Engineer: The target is the LPP20 lipoprotein from Alphaproteobacteria: MKKIVITMLIVSKLVLTSCQSTKDAINTTLPENYEADEEKIVEQRKKEMQTSVEEIPEWFTDQDANGNTMTSVGTATSSDLQMSIDKALLTAKRELASKVEESISSKTKQFLKDVGIDENSDNYDETTITSISRIDNVELIGFKVSNRKIINLGTKYRSYIKLAYPIGSANKILVDKINKEEQLKLRLESSEAFKALEEEIKNAQDN

The starting design is a 67-residue minibinder: MSAKFRILLKIIQSESSSPKELEIDLKVLLEFVEDQQDQQDDDDDDEQEDLEEFKEMLRQMLRRLQQ

In silico complex, binder last:
């Protein structure tokens, strides 16, 4: 069309004409085989997904834990081997922390309910329960890497990691967090279940 | 089966470098799940229901990306 003038940019009907010419030019300059190239990409991605499914370790999808451990998994891909391992480990630690947080929250609410405090009670403090439930990664002392698999993808590495964490260690964190929160400590002073858990953890540490 | 598809989704979400690449990979994953489901014996109703739930989640993700 015209190239010319800035006003020819004239956005109105000439713009529609220019937009039409631009659309035609775009359609004309796209290779005839652009859709064929996309179809090849889709087929390649399907094959890669089949291979990826076959490479996933059986232990990565089998998250059955015995009653004494919590487990978590993580995977990461990187061109640097150490980075793939470190990122997979970090991912697994974040999942483990999340599971411990859920356990702390759930058990604290159950202990409170056992002493007559639930979400309908005037003295229910959801903010305090949420606050004590948060886990810093440094608090997860005693986890073990139970499984690791590293896959060489040519230009990249993919690491799979499984962690195992003793349920007793998670319960110790729970008790410690409750006892540091004076309001919860006082409210749970009459909880036989919480006191039993405190004594169980105390006995494990003394022996 | 469904646990492995969820792992594939996590890998796709972490490795995709653009919304367009993510859209392509989600479409391919949905087709892959459908192909695997067609080859599977239909005697496990709980797994079929879980696969339908997973496919619906993928469709919702795709709808959000295409807006």
């Amino acid at each position: 069309m015209k190239k010319i003038v800035i006003t020819m940019l004239i956005v109105s009907k000439l713009v529609l004409t220019s937009c039409q010419s631009t659309k035609d030019a775009i359609n004309t300059t796209l290779p005839e085989n652009y859709e064929a190239d996309e179809e090849k990409i889709v087929e390649q991605r399907k094959k890669e997904m089949q291979t990826s499914v076959e490479e996933i370790p059986e232990w990565f999808t089998d998250q059955d834990a015995n009653g004494n451990t919590m487990t978590s998994v993580g995977t990461a891909t990187s061109s640097d081997l150490q980075m793939s391992i470190d990122k997979a480990l970090l991912t697994a630690k974040r999942e483990l922390a999340s599971k411990v947080e859920e356990s702390i929250s759930s058990k604290t609410k159950q202990f409170l309910k056992d002493v007559g405090i639930d979400e309908n009670s005037d003295n229910y403090d959801e903010t305090t329960i949420t606050s004590i439930s948060r886990i810093d990664n440094v608090e997860l002392i005693g986890f073990k890497v139970s499984n690791r698999k590293i896959i060489n993808l040519g230009t990249k590495y993919r690491s799979y990691i499984k962690l195992a964490y003793p349920i007793g260690s998670a319960n110790k964190i729970l008790v410690d967090k409750i006892n540091k929160e004076e309001q919860l400590k006082l409210r749970l002073e009459s909880s036989e279940a919480f006191k039993a858990l405190e004594e169980e953890i105390k006995n494990a540490q003394d022996n | 089966m469904s646990a492995k598809f969820r792992i594939l989704l996590k890998i796709i979400q972490s490795e995709s470098s653009s919304p367009k690449e993510l859209e392509i990979d989600l479409k391919v994953l949905l087709e892959f799940v459908e192909d695997q489901q067609d080859q599977q014996d239909d005697d496990d109703d709980d797994e079929q229901e879980d696969l339908e739930e997973f496919k619906e989640m993928l469709r919702q993700m795709l709808r959000r990306l295409q807006q």

Where does it sit?

Analyst: Its first two helices lie against a largely nonpolar target patch formed by M49, V53, I56 and F60. Target R45 and K46 line one edge, and strand residues T75, T77 and R158 another. Every structure and outcome here is computed, not measured.

Engineer: Would F5→Y + S14→R, both in helix 1, change predicted binding compared with the starting design?

Analyst: Yes, it strengthens it. Neither old residue has a stable target contact, whereas Y5 rests on target V53 and R14 is long enough to hydrogen-bond to the backbone of T75. Binder I11 also reaches T75, though binder E15 loses its salt bridge to R158. The added contacts may explain the gain, which belongs to the pair. This candidate becomes the incumbent.

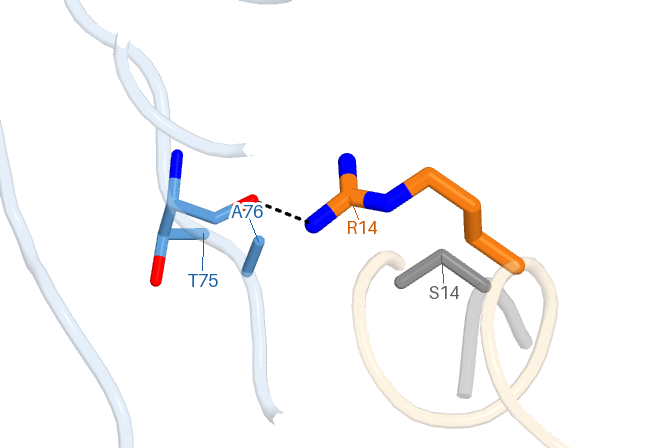
S14→R near target T75 and A76, with the old side chain gray, the new one orange and target residues blue. Here and below, any dashes link polar atoms that lie close in one sampled model; the discussion ignores those that don't recur across predictions.

Engineer: Does I7→V + L8→Y + F32→L reduce the incumbent's predicted affinity?

Analyst: No, it raises it. In helix 1, V7 keeps isoleucine's contacts with target I56 and F60, while Y8 keeps S52 and V53 and trades I56 for M49. In helix 2, L32 keeps M49 and Q50 and trades V53 for K46. Binder K4 gains a hydrogen bond to the backbone of target E54. Redistributing nonpolar bulk may improve the fit, and all three mutations carry forward in the new incumbent.

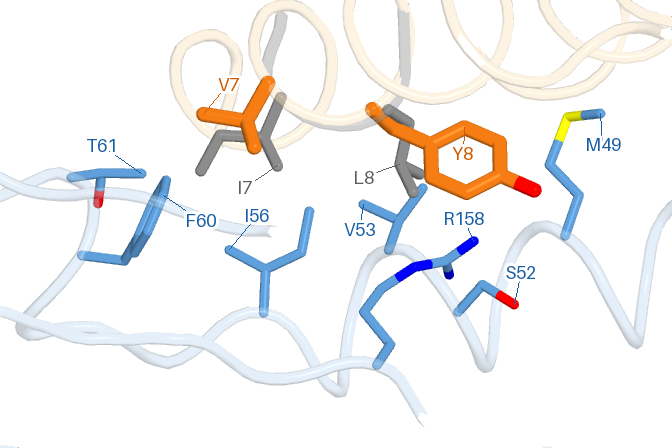
L8→Y and I7→V beside target M49, S52, V53, I56 and F60.

Engineer: Tell me whether D25→Q + L29→D gains or loses predicted affinity.

Analyst: It loses a great deal, and no reliable binding arrangement emerges. In the incumbent's helix 2, D25 forms a salt bridge with target R45 and L29 covers M49. Glutamine lacks the charge, and aspartate would put one against a greasy side chain, so either could be costly.

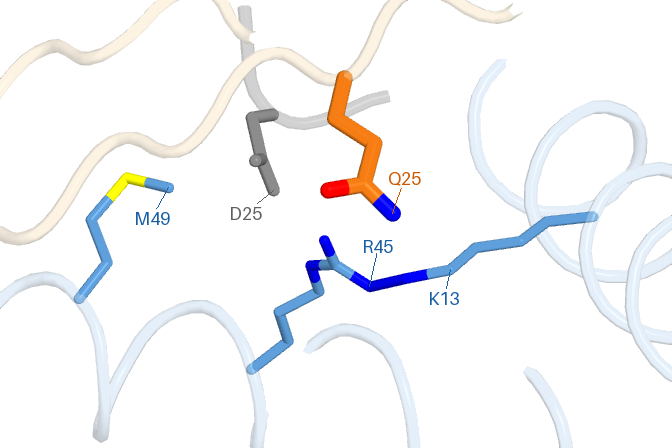
D25→Q, overlaid on the incumbent's pose, near target R45 and M49.

Engineer: Should Y5→H + E15→R + L32→T go into affinity maturation?

Analyst: No, it is predicted to undermine binding badly. Binder E15 normally hydrogen-bonds to target T77 and pairs with R158; arginine does neither and sits near the like-charged R45. H5 only grazes V53, and T32 retains M49 but drops K46 and Q50. The binder shifts, plausibly from both repulsion and thinner packing.

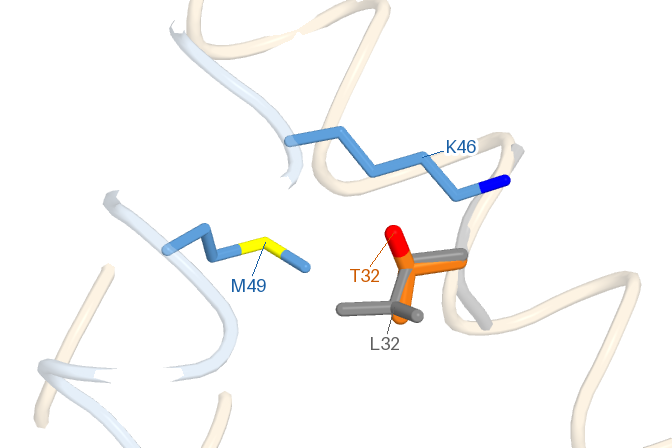
L32→T beside target K46 and M49.

Engineer: Does V7→F + R14→Q + D25→W hold the target more tightly in the model?

Analyst: Seemingly not; its grip loosens sharply. F7 keeps target F60 but swaps I56 for T75, and the binder moves, perhaps to accommodate the ring. W25 lies against R45 and M49 without the salt bridge. R14 only brushes T75 and A76 in the incumbent, so Q14 has little contact to lose.

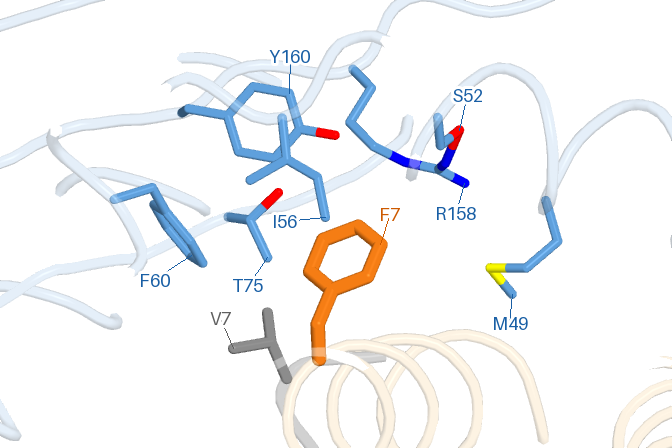
V7→F among target I56, F60 and T75.

Engineer: Would I11→A + E23→M + L32→A bind any differently from the incumbent?

Analyst: Yes, far more weakly, by prediction. Binder I11 in helix 1 sits against target T75 and R158, which alanine cannot reach, and A32 keeps only M49. Position 23 has no lasting target contact either way. The binder shifts, and the lost packing at 11 and 32 is the likelier cause.

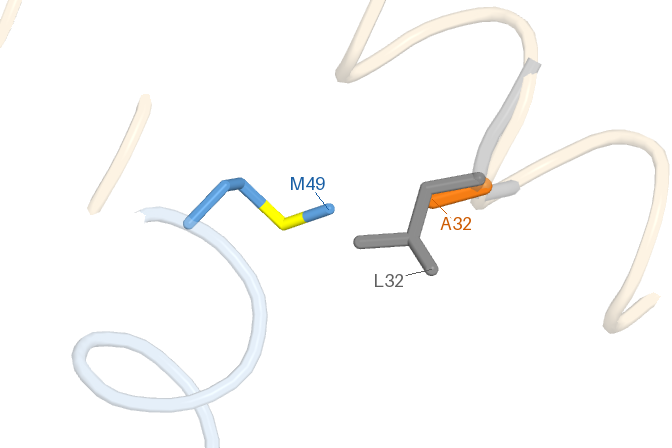
L32→A beside target M49.

Engineer: Does D25→E + L29→Q reduce the computed affinity?

Analyst: Yes, severely, leaving no trustworthy placement for the binder. Glutamate preserves the charge that pairs with target R45, so an acid at 25 is not sufficient. Polar glutamine may be a poor substitute for leucine over M49, although the longer acid could also fit badly.

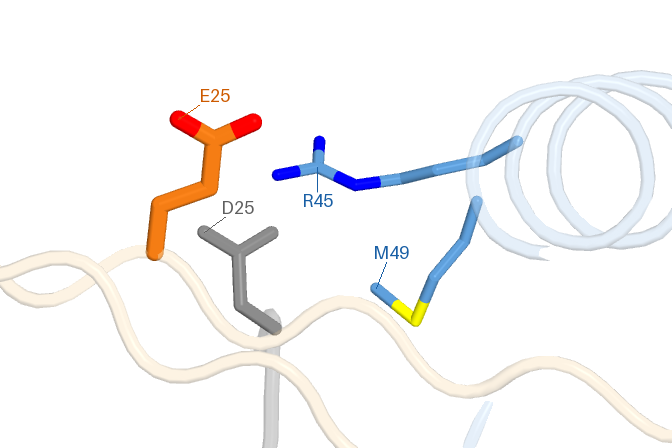
D25→E, overlaid on the incumbent's pose, near target R45 and M49.

Engineer: Tell me whether L29→F + E31→D is expected to gain or lose affinity.

Analyst: Neither; it is about unchanged. F29 only skims target M49 and V53, while binder D25 picks up contact with M49. D31 in helix 2 preserves the salt bridge to K46, though it nears the like-charged target E43. Keeping each position's chemical character seems sufficient here, and the incumbent stays.

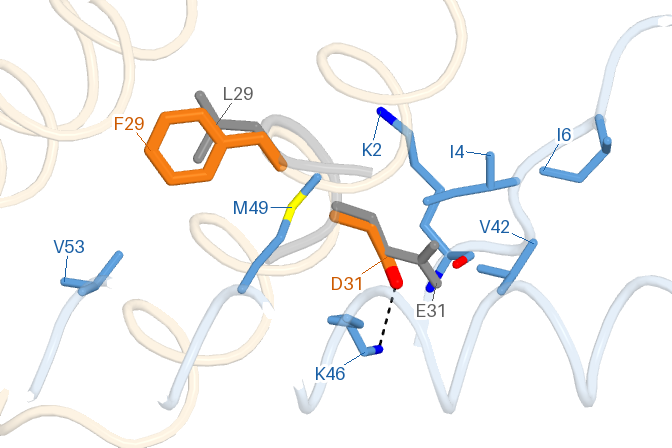
E31→D and L29→F near target V42, K46, M49 and V53.

Engineer: Should Y5→W + D25→W go into the maturation round?

Analyst: No, the prediction is weaker binding. W5 rests on target V53 just as tyrosine does. W25 again exchanges the R45 salt bridge for packing against R45 and M49, and binder K4 loses its bond to the E54 backbone. The extra nonpolar surface apparently fails to repay the lost polar contacts.

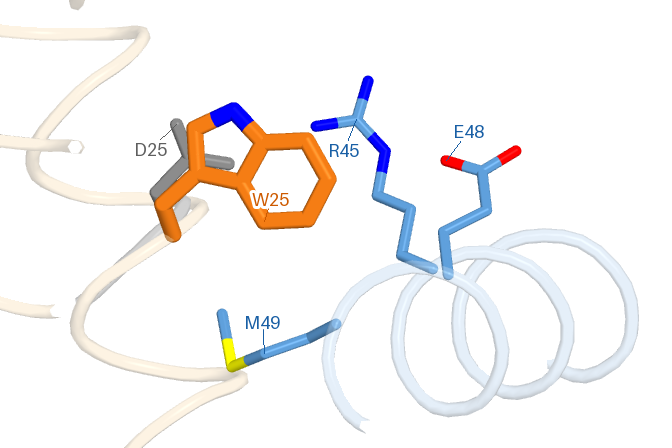
D25→W beside target R45, E48 and M49.

Engineer: Does K4→E + E15→K + K20→R grip the target more tightly?

Analyst: Seemingly not; the predicted grip is much looser. Binder K4 in helix 1 lies along target V53 and I56, hydrogen-bonds to the backbone of E54 and I56, and pairs with E58. Glutamate keeps only the I56 packing. K15 abandons T77 and R158, while position 20 has no stable contact before or after. The two charge reversals probably drive the loss.

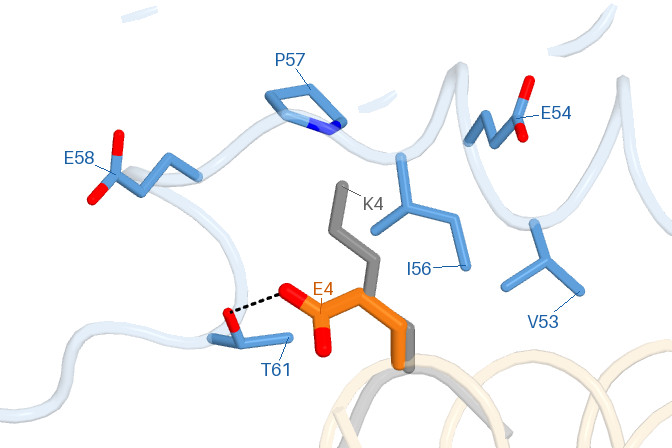
K4→E near target V53, E54, I56 and E58.

Engineer: Would Y8→D + L32→F alter the modelled binding?

Analyst: Yes, it becomes much weaker. D8 hydrogen-bonds to target S52 and touches V53, but loses M49. F32 regains its original contacts with M49, Q50 and V53, while binder D35 loses its salt bridge to K46. Phenylalanine at 32 is present in an earlier incumbent, so I suspect the charge placed on the nonpolar patch more.

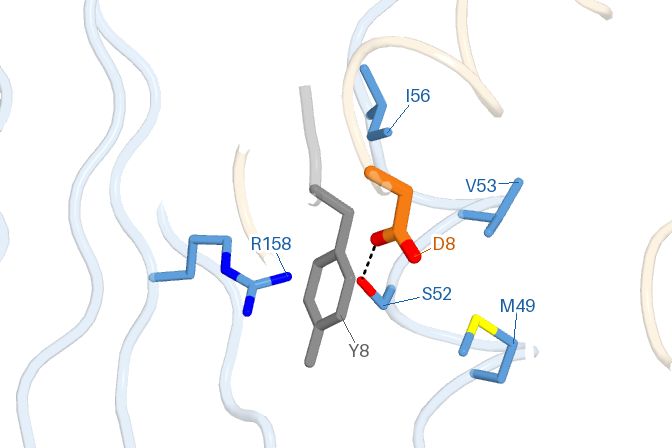
Y8→D beside target M49, S52 and V53.

Engineer: Does Y8→F + E23→Y lower the predicted affinity?

Analyst: No, it leaves it about as is. F8 covers target M49, S52 and V53 like tyrosine and adds I56, suggesting the hydroxyl is dispensable. Position 23 still makes no sustained contact. The incumbent remains.

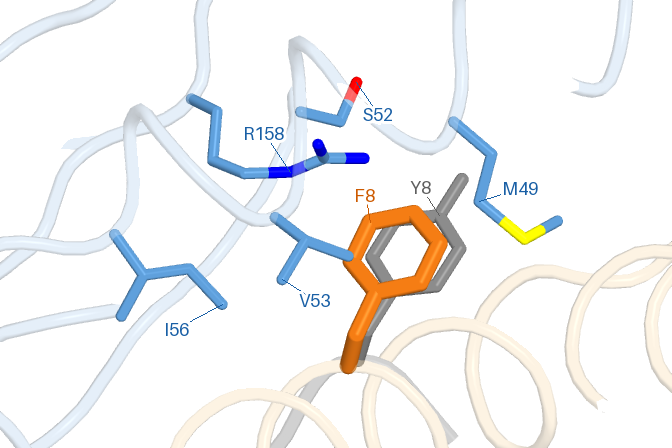
Y8→F against target M49, S52, V53 and I56.

Engineer: Tell me whether Y8→M + L29→F gains or loses affinity.

Analyst: Neither; predicted affinity hardly moves. M8 reaches the same target residues as tyrosine, F29 takes leucine's place on M49, and binder I12 joins them there. Position 8 seems to need nonpolar bulk, with or without a ring. These mutations are not carried forward.

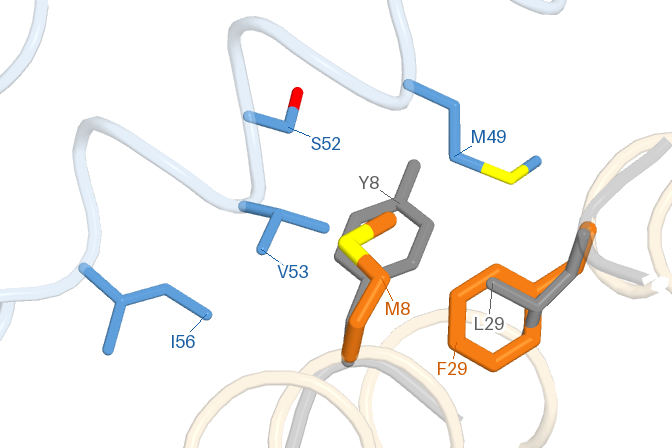
Y8→M and L29→F beside target M49, S52, V53 and I56.

Engineer: Should K4→H + E15→T + D25→F go into affinity maturation?

Analyst: No, it is expected to damage binding heavily, and the binder finds no dependable position. The mutations remove the charged partners of target E58, R158 and R45 together. That plausibly explains the loss, though their shares cannot be separated.

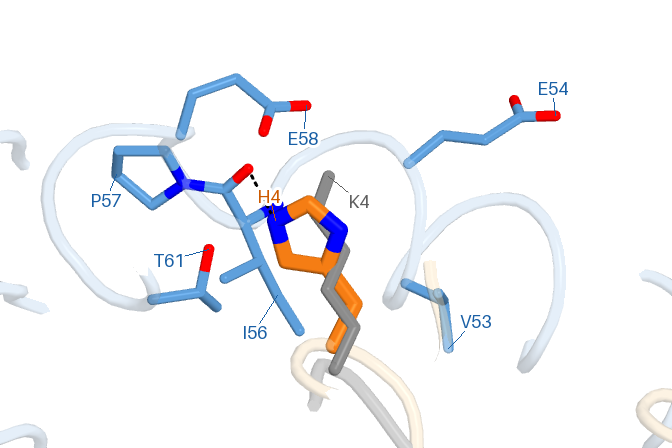
K4→H near target V53, E54, I56 and E58.

Engineer: Does K20→F + I24→V + E34→A hold on more tightly?

Analyst: Seemingly not; it fares far worse in prediction, with no credible bound arrangement. Of these helix 2 residues, K20 and E34 have no regular target contact and I24 just grazes target R45. The contacts do not explain this result.

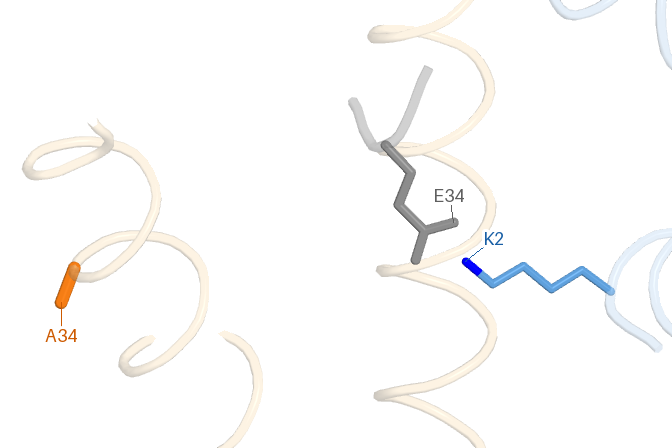
E34→A, overlaid on the incumbent's pose, with target K2 drawn.

Engineer: Which design is best overall?

Analyst: The second candidate, carrying F5→Y + I7→V + L8→Y + S14→R + F32→L. It has a confidently modelled interface and far better predicted binding than the start: MSAKYRVYLKIIQRESSSPKELEIDLKVLLELVEDQQDQQDDDDDDEQEDLEEFKEMLRQMLRRLQQ

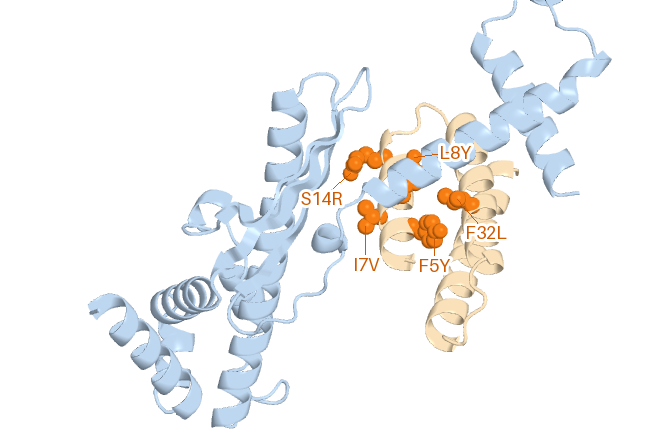
The final complex, with the target pale blue, the binder pale orange and side chains that differ from the start as orange spheres.

Engineer: What does this target want from a binder?

Analyst: The predictions favor a nonpolar center with matched charges around it, though every candidate combines mutations, so single-position preferences are inferences. In the center, they favor valine at binder position 7 against target I56 and F60, and tyrosine, phenylalanine or methionine at 8 over M49 and V53. Y5 adds cover on V53 and I11 on T75 and R158, while V28, leucine or phenylalanine at 29, and L32 surround M49.

At the edges, they favor binder K4 facing target E58 and the nearby backbone, E15 facing T77 and R158, E21 and D25 facing R45, and acids at 31 and 35 facing K46. They disfavor candidates that remove or reverse the charges at 4, 15 or 25, put aspartate at 8 or a polar residue at 29, shrink 11 or 32, or place a large ring at 7.